# Nanobody substitutions against DNA polymerase III subunit chi

Target, DNA polymerase III subunit chi from Agaribacter: MPSQVIFHELDASVDDAAAILSLAIALIEQGFDAKRYTTVVCADKAQAEAVDELLWQNPADRFIPHALYGEGDDKPVPVEIIWQQALSSGGKIRNRRLIVNMSMEMIENFHQIECIHDFVPSDTTEKANARARYANYKNAQCNMSFNKAKSN

Starting nanobody, numbered sequentially: EVQLVESGGGLVQPGGSLRLSCAASGRDSNINQEAWFRQAPGQEREFVAGIRWSGNRTLYADSVRGRFTNSRDNSKNTLYLQMNSLRAEDTAVYYCAAQGPDEPEEDNFEDDVDYWGQGTLVTVSS

A model of the two together, with the target as the first chain:
């Protein structure tokens, strides 16, 4: 089965980083409700720590089990959070069903993943970079989808 | 598989203190994360304090930072929340939550991977 890759276009907002983070939390919750293991791939450790701390607090009627790379045990948890430098330093995306890709880079070995969520920011340069990722996944024969994120 | 039982709630005057306990059973030290949440009447549940075992990290909601202290006694498998300088707005049912061990069969996890206690009522009133 070809990997699914879903790009979420952000509304024209004041802060792309905040919009991506908010949407990422919603996508994590969606994957948890579907009983799918999820890996969140962040651009850097600070972004990974922000996701980690938000998942402790939200959704407040859930306590979604999650682990930040280097802080979990050997057993899998529903949500694992990692960042690019950790991946290049020996970290790995374990065999997971879903990826929430906040890193603005291509996911390596993406054919092994059931579904990848990616983002199209409103910033002109990052939008062009996201469109390049879209084309690369499409040329690799992934099942492409494109959604407009709802602004409230 | 993991069972959580809260205790220590009650009625206290403003400025007073209480210590809540959350006793965990069914598993030993495999719990990675534990947290306290609370829900006041007519309000959404909110995060209060959390502790992560492997990283020795703690996190507090801004509304309780400096007044509440989260701690754990490993010999008793019990999580504590020391609440000082209590205010009327701290009135709520307090819930303990934990992330249990995950034993997936393949690429999916089991239905019940987070655990919640029944709650203990804290009332801060003159």

All structures and binding changes here are computed predictions, not experimental observations.

## Trial 1: Q33A/F109R

Problem: What does Q33A/F109R, in CDR1 and CDR3, do to the starting design?

Solution: The predicted effect is neutral, so the start remains the working design. Ala33 still touches target Trp56 but loses glutamine's hydrogen bond to it. Arg109 keeps most of phenylalanine's packing and hydrogen-bonds to the backbone of target Phe32, which may compensate.

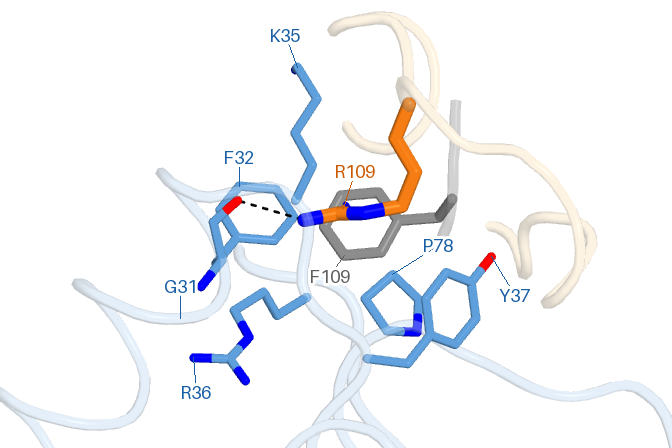
F109R, old side chain gray and new orange, with target residues including Phe32, Lys35 and Tyr37 in blue. In every panel, a dashed line is a polar contact in that particular model; only those that persist from model to model count as bonds in the text.

## Trial 2: N108S

Problem: How does N108S in CDR3 fare?

Solution: It is predicted to be harmless, but is not kept. The shorter serine loses asparagine's hydrogen bond to target Arg97. The backbone of binder Asp107 gains one to that residue, possibly replacing it.

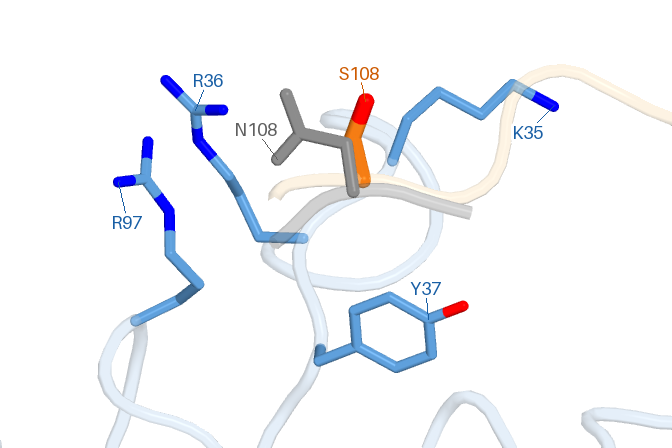
N108S beside target Lys35, Arg36, Tyr37 and Arg97.

## Trial 3: S54G

Problem: What follows from S54G in CDR2?

Solution: It scores level with the working design, which stands. Serine only grazes target Glu71 and Gly72, and glycine makes no lasting contact, so there was probably little to lose.

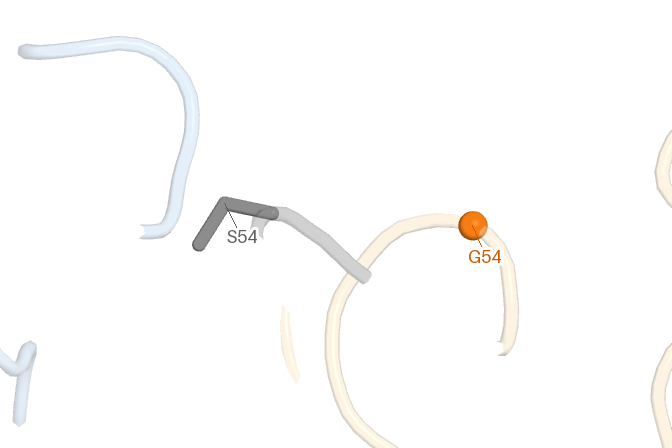
S54G, with the old binder overlaid on the new pose.

## Trial 4: P104V

Problem: Does P104V in CDR3 change predicted binding?

Solution: The effect is neutral, and proline stays. Both small nonpolar side chains rest against target Tyr37 and Pro76, suggesting that this contact does not require proline's ring.

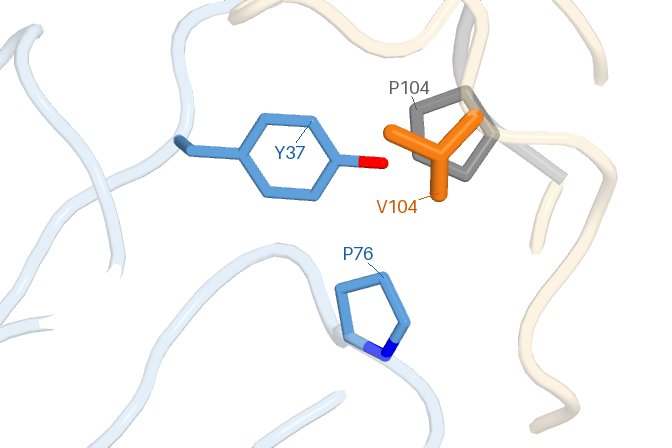
P104V with target Tyr37 and Pro76.

## Trial 5: S54K/F109V

Problem: How does S54K/F109V, spanning CDR2 and CDR3, compare?

Solution: It scores above the working design and replaces it. Lys54 reaches further than serine, lying against target Glu71 and forming a salt bridge with target Asp73. Val109 gives up target Phe32 but gains a backbone hydrogen bond with target Lys35. A positive charge plausibly suits the acidic loop, though this trial cannot separate the substitutions.

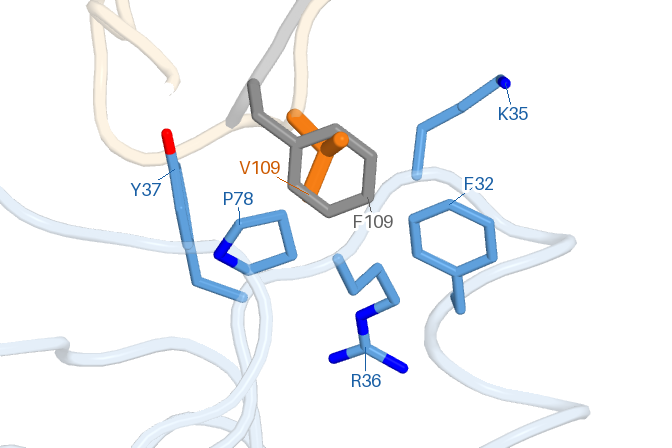
F109V among target Phe32, Lys35, Arg36, Tyr37 and Pro78.

## Trial 6: R52D/R57S

Problem: What happens with R52D/R57S in CDR2?

Solution: The predicted effect is strongly negative. Binder Arg52 had formed salt bridges with target Asp52 and Glu71, and binder Arg57 with target Glu49 and Glu71. The variant cannot be placed reliably, but removing two positive charges and adding a negative one probably mismatches this acidic patch.

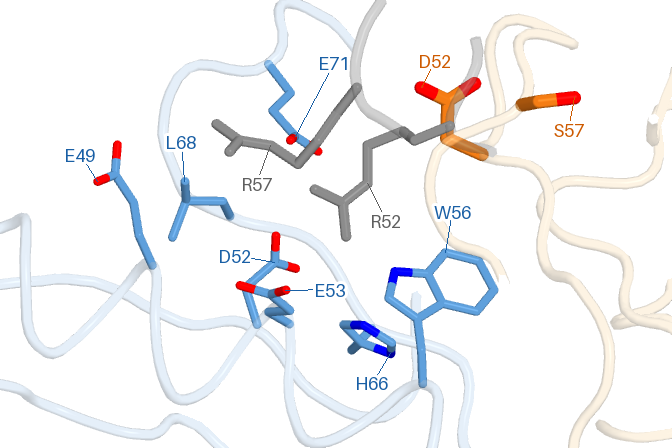
R52D/R57S near target Glu49, Asp52, Glu53 and Glu71.

## Trial 7: Q33A/V109R

Problem: What does Q33A/V109R do to the working design?

Solution: The pair is predicted to be harmful. Ala33 loses hydrogen bonds to target Trp56 and the target His66 backbone. Arg109 reaches target Phe32 but brings its positive charge near target Lys35. Either could hurt, although the same residues were tolerated in trial 1, so context seems to matter.

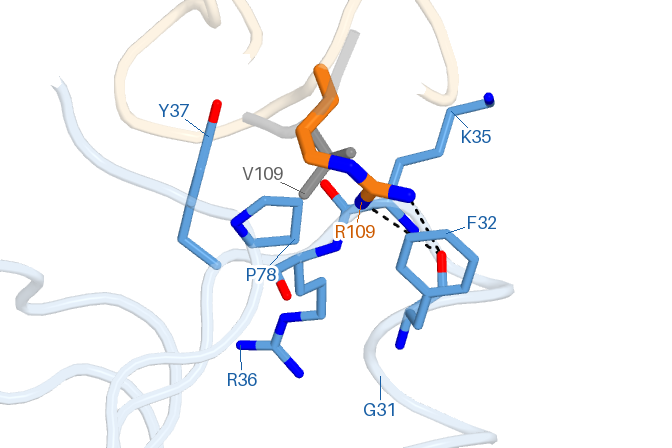
V109R beside target Phe32, Lys35, Tyr37 and Pro78.

## Trial 8: I51L/P104I/N108Q

Problem: Where does I51L/P104I/N108Q, in CDR2 and CDR3, rank?

Solution: It scores below the working design. Binder position 51 hardly meets the target either way. Ile104 shifts from target Pro76 to Val77 and Pro78, and Gln108 loses the hydrogen bond to target Arg97. That loss was tolerated in trial 2, and the contacts identify no clear cause.

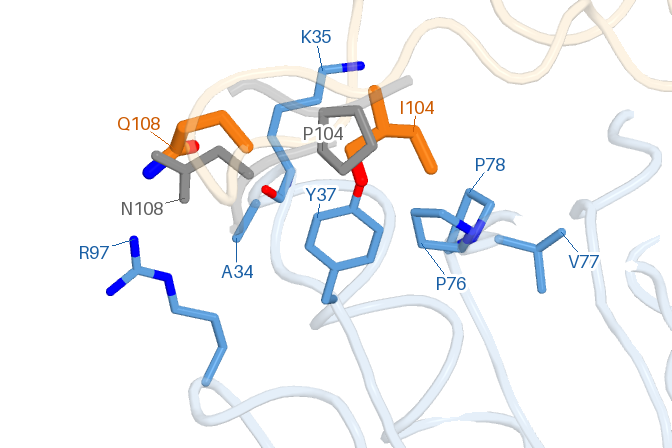
P104I/N108Q with target Tyr37, Pro76, Val77, Pro78 and Arg97.

## Trial 9: R52N/R57W/D114F

Problem: What is the effect of R52N/R57W/D114F, in CDR2 and CDR3?

Solution: It is predicted to be very harmful, and no dependable pose emerges. Neutral asparagine and tryptophan cannot replace the arginines' salt bridges, a likely cause given trial 6. Bulky Phe114, replacing an aspartate that only brushed target Arg62 and Phe63, may contribute.

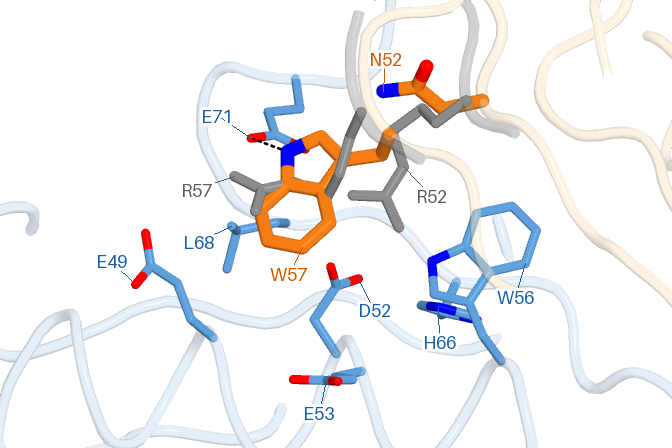
R52N/R57W near target Glu49, Asp52, Trp56 and Glu71.

## Trial 10: Q33R/K54S/N108I

Problem: How does Q33R/K54S/N108I, one substitution per CDR, fare?

Solution: It scores far below the working design, with no trustworthy placement. The replaced Gln33 hydrogen-bonded to target Trp56 and His66, Lys54 paired with target Asp73, and Asn108 bonded to target Arg97. Serine lacks lysine's charge and arginine may crowd position 33, but their shares are unknown.

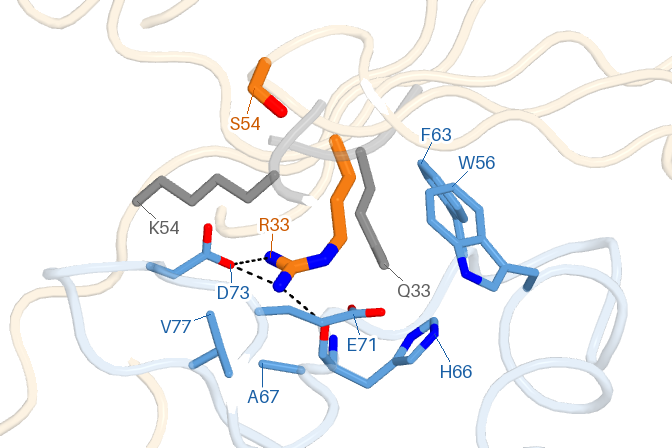
Q33R/K54S with target Trp56, His66, Glu71 and Asp73.

## Trial 11: R52E/D102S

Problem: What comes of R52E/D102S, in CDR2 and CDR3?

Solution: The predicted effect is negative. Binder Glu52 loses arginine's two salt bridges and its packing against target Trp56, and sits near the like-charged target Glu71. Ser102 trades a hydrogen bond to target Tyr37 for one to the target Pro76 backbone. Charge reversal is a plausible cause, though not isolated.

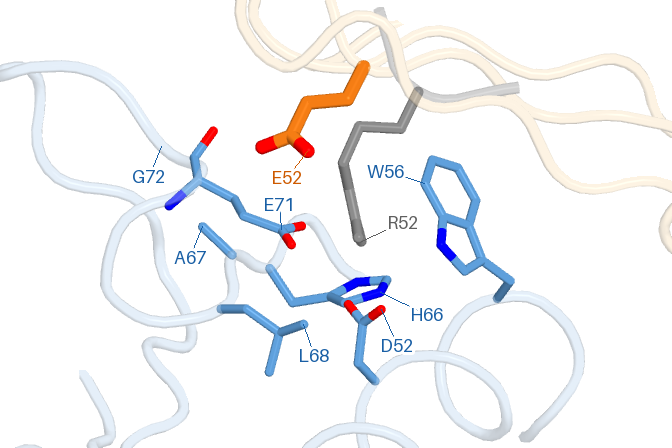
R52E beside target Asp52, Trp56 and Glu71.

## Trial 12: D107T

Problem: How does D107T in CDR3 compare?

Solution: It is predicted to be harmful. Asp107 lay against target Arg97 and hydrogen-bonded to it through its own backbone; threonine does neither. Binder Asp102 also loses its hold on target Tyr37, suggesting that the branched side chain shifts the loop.

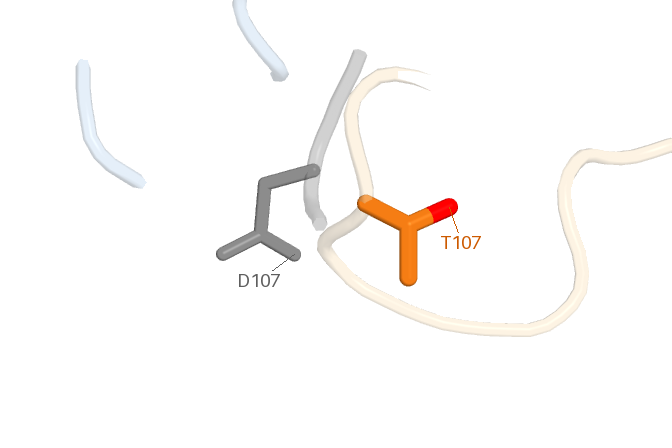
D107T, with the old binder superimposed on the new pose.

## Trial 13: V109F

Problem: What happens when V109F restores the original CDR3 residue?

Solution: The predicted effect is neutral, so valine stays. Phenylalanine regains target Phe32 and keeps the backbone bond with target Lys35. With the two residues about equal here, S54K probably supplied the gain in trial 5.

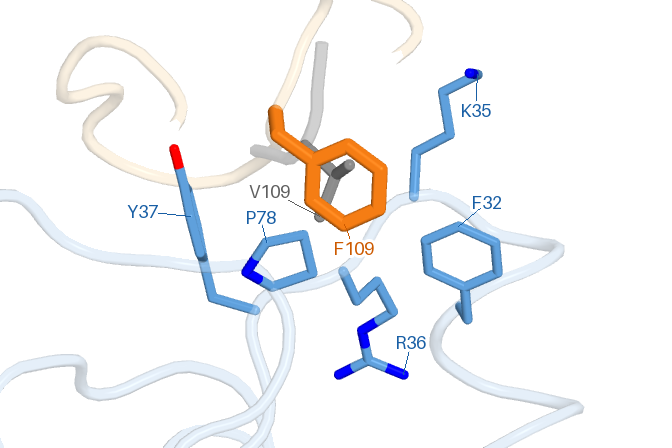
V109F among target Phe32, Lys35, Tyr37 and Pro78.

## Trial 14: V109L

Problem: What does V109L do at the same position?

Solution: It is predicted to be helpful and joins the working design. Leucine keeps valine's contacts and also reaches target Phe32. Phenylalanine did so too without benefit, so leucine's flexible, nonaromatic shape may simply fit this largely nonpolar patch better.

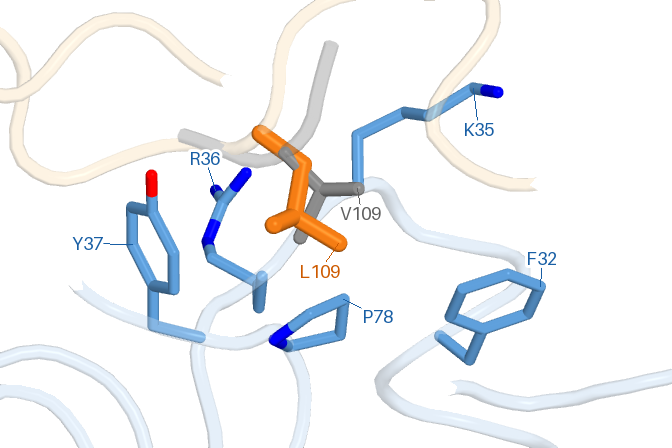
V109L among target Phe32, Lys35, Tyr37 and Pro78.

## Trial 15: E34M/E106D/D114A

Problem: Where does E34M/E106D/D114A, in CDR1 and CDR3, rank?

Solution: It scores above the working design, and all three substitutions are carried forward. Binder positions 34 and 106 have little target contact before or after, while Ala114 loses aspartate's packing against target Phe63 and Pro65. These contacts do not explain the gain. Removing two negative charges near the nonpolar target Phe63 might help, but no substitution is tested alone.

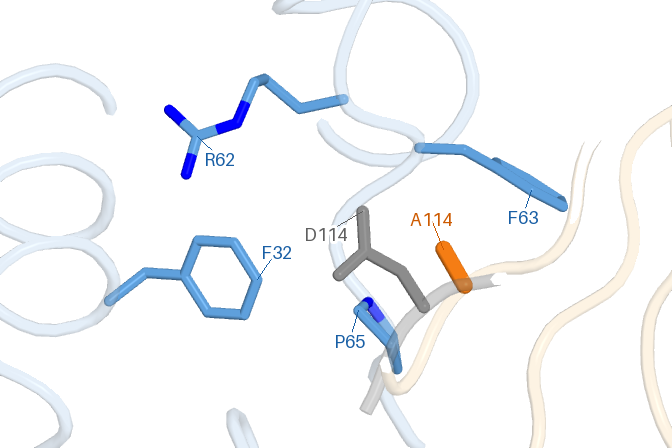
D114A with target Phe32, Arg62, Phe63 and Pro65.

## Trial 16: E103F/N108I

Problem: What follows from E103F/N108I in CDR3?

Solution: The predicted effect is negative. Phe103 exchanges a salt bridge with target Lys75 for packing against target Tyr37 and Pro76 through Pro78. Ile108 touches target Arg36 and Arg97 but lacks asparagine's hydrogen bond, and binder Gln99 loses its bonds to the target backbone. The added nonpolar contact apparently fails to repay the polar losses.

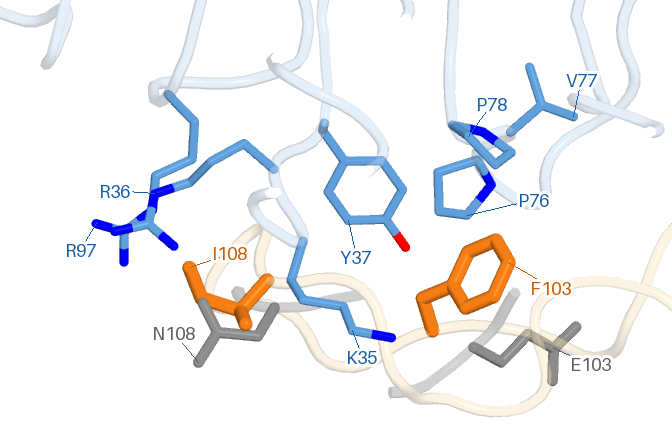
E103F/N108I near target Arg36, Tyr37, Pro76 and Arg97.

## Trial 17: K54S/P101F/N108I

Problem: How does K54S/P101F/N108I, in CDR2 and CDR3, fare?

Solution: It scores far below the working design. Ser54 hydrogen-bonds to the target Glu71 backbone but loses lysine's packing and its bond to target Gly72. Phe101 gives up proline's contact with target Lys75, and Ile108 loses the bond to target Arg97. Loosening both loops together may explain the large drop.

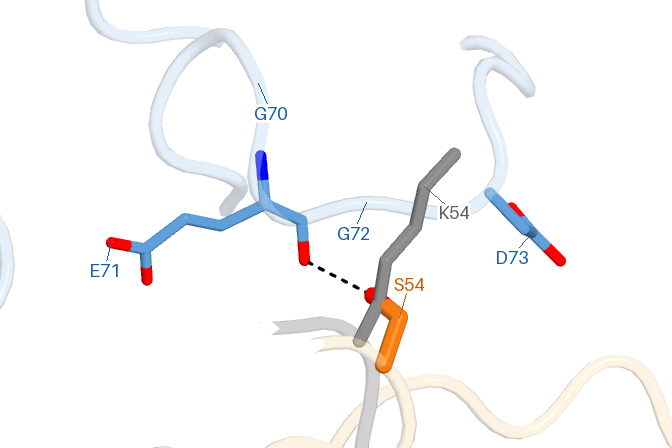
K54S beside target Gly70, Glu71, Gly72 and Asp73.

## The final design: E34M/S54K/E106D/F109L/D114A

The working design from trial 15 is the best overall. It scores far above the start, and its interface is predicted with confidence.

Final sequence: EVQLVESGGGLVQPGGSLRLSCAASGRDSNINQMAWFRQAPGQEREFVAGIRWKGNRTLYADSVRGRFTNSRDNSKNTLYLQMNSLRAEDTAVYYCAAQGPDEPEDDNLEDDVAYWGQGTLVTVSS

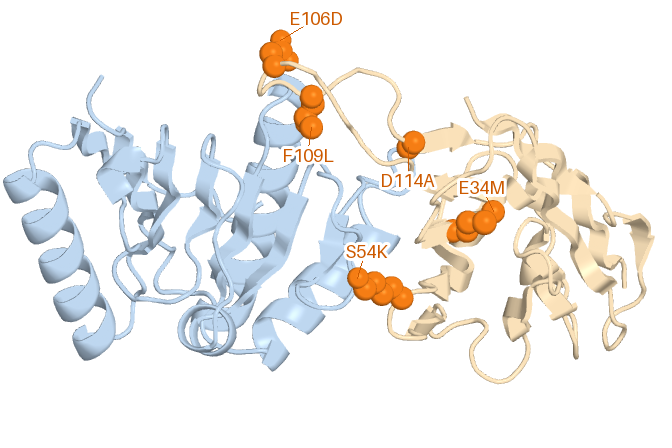
The final complex, target pale blue and binder pale orange, with side chains that differ from the start as orange spheres.

## What this target wants from a binder

The predictions favor long, positive side chains in CDR2: binder Arg52 and Arg57 facing target Glu49, Asp52 and Glu71, and binder Lys54 along the target's Glu71 to Asp73 loop.

Target Trp56 and Phe63 are covered by nonpolar binder residues, including Phe37, Phe47, Leu59 and Trp116, which were never varied. Binder Gln33 and Gln99 add hydrogen bonds nearby, and uncharged residues at binder positions 34 and 114 are favored as part of a combined change.

In CDR3, leucine is the preferred residue tried at 109, against target Phe32, Tyr37 and Pro78. Around it, the predictions favor keeping binder Asp102, Glu103 and Asp107, which meet target Tyr37, Lys75 and Arg97 respectively.

They argue against neutralizing or reversing the CDR2 charges, replacing Asp107 with threonine, and trading polar CDR3 contacts for hydrophobic bulk. Apart from D107T, these warnings rest on combined substitutions.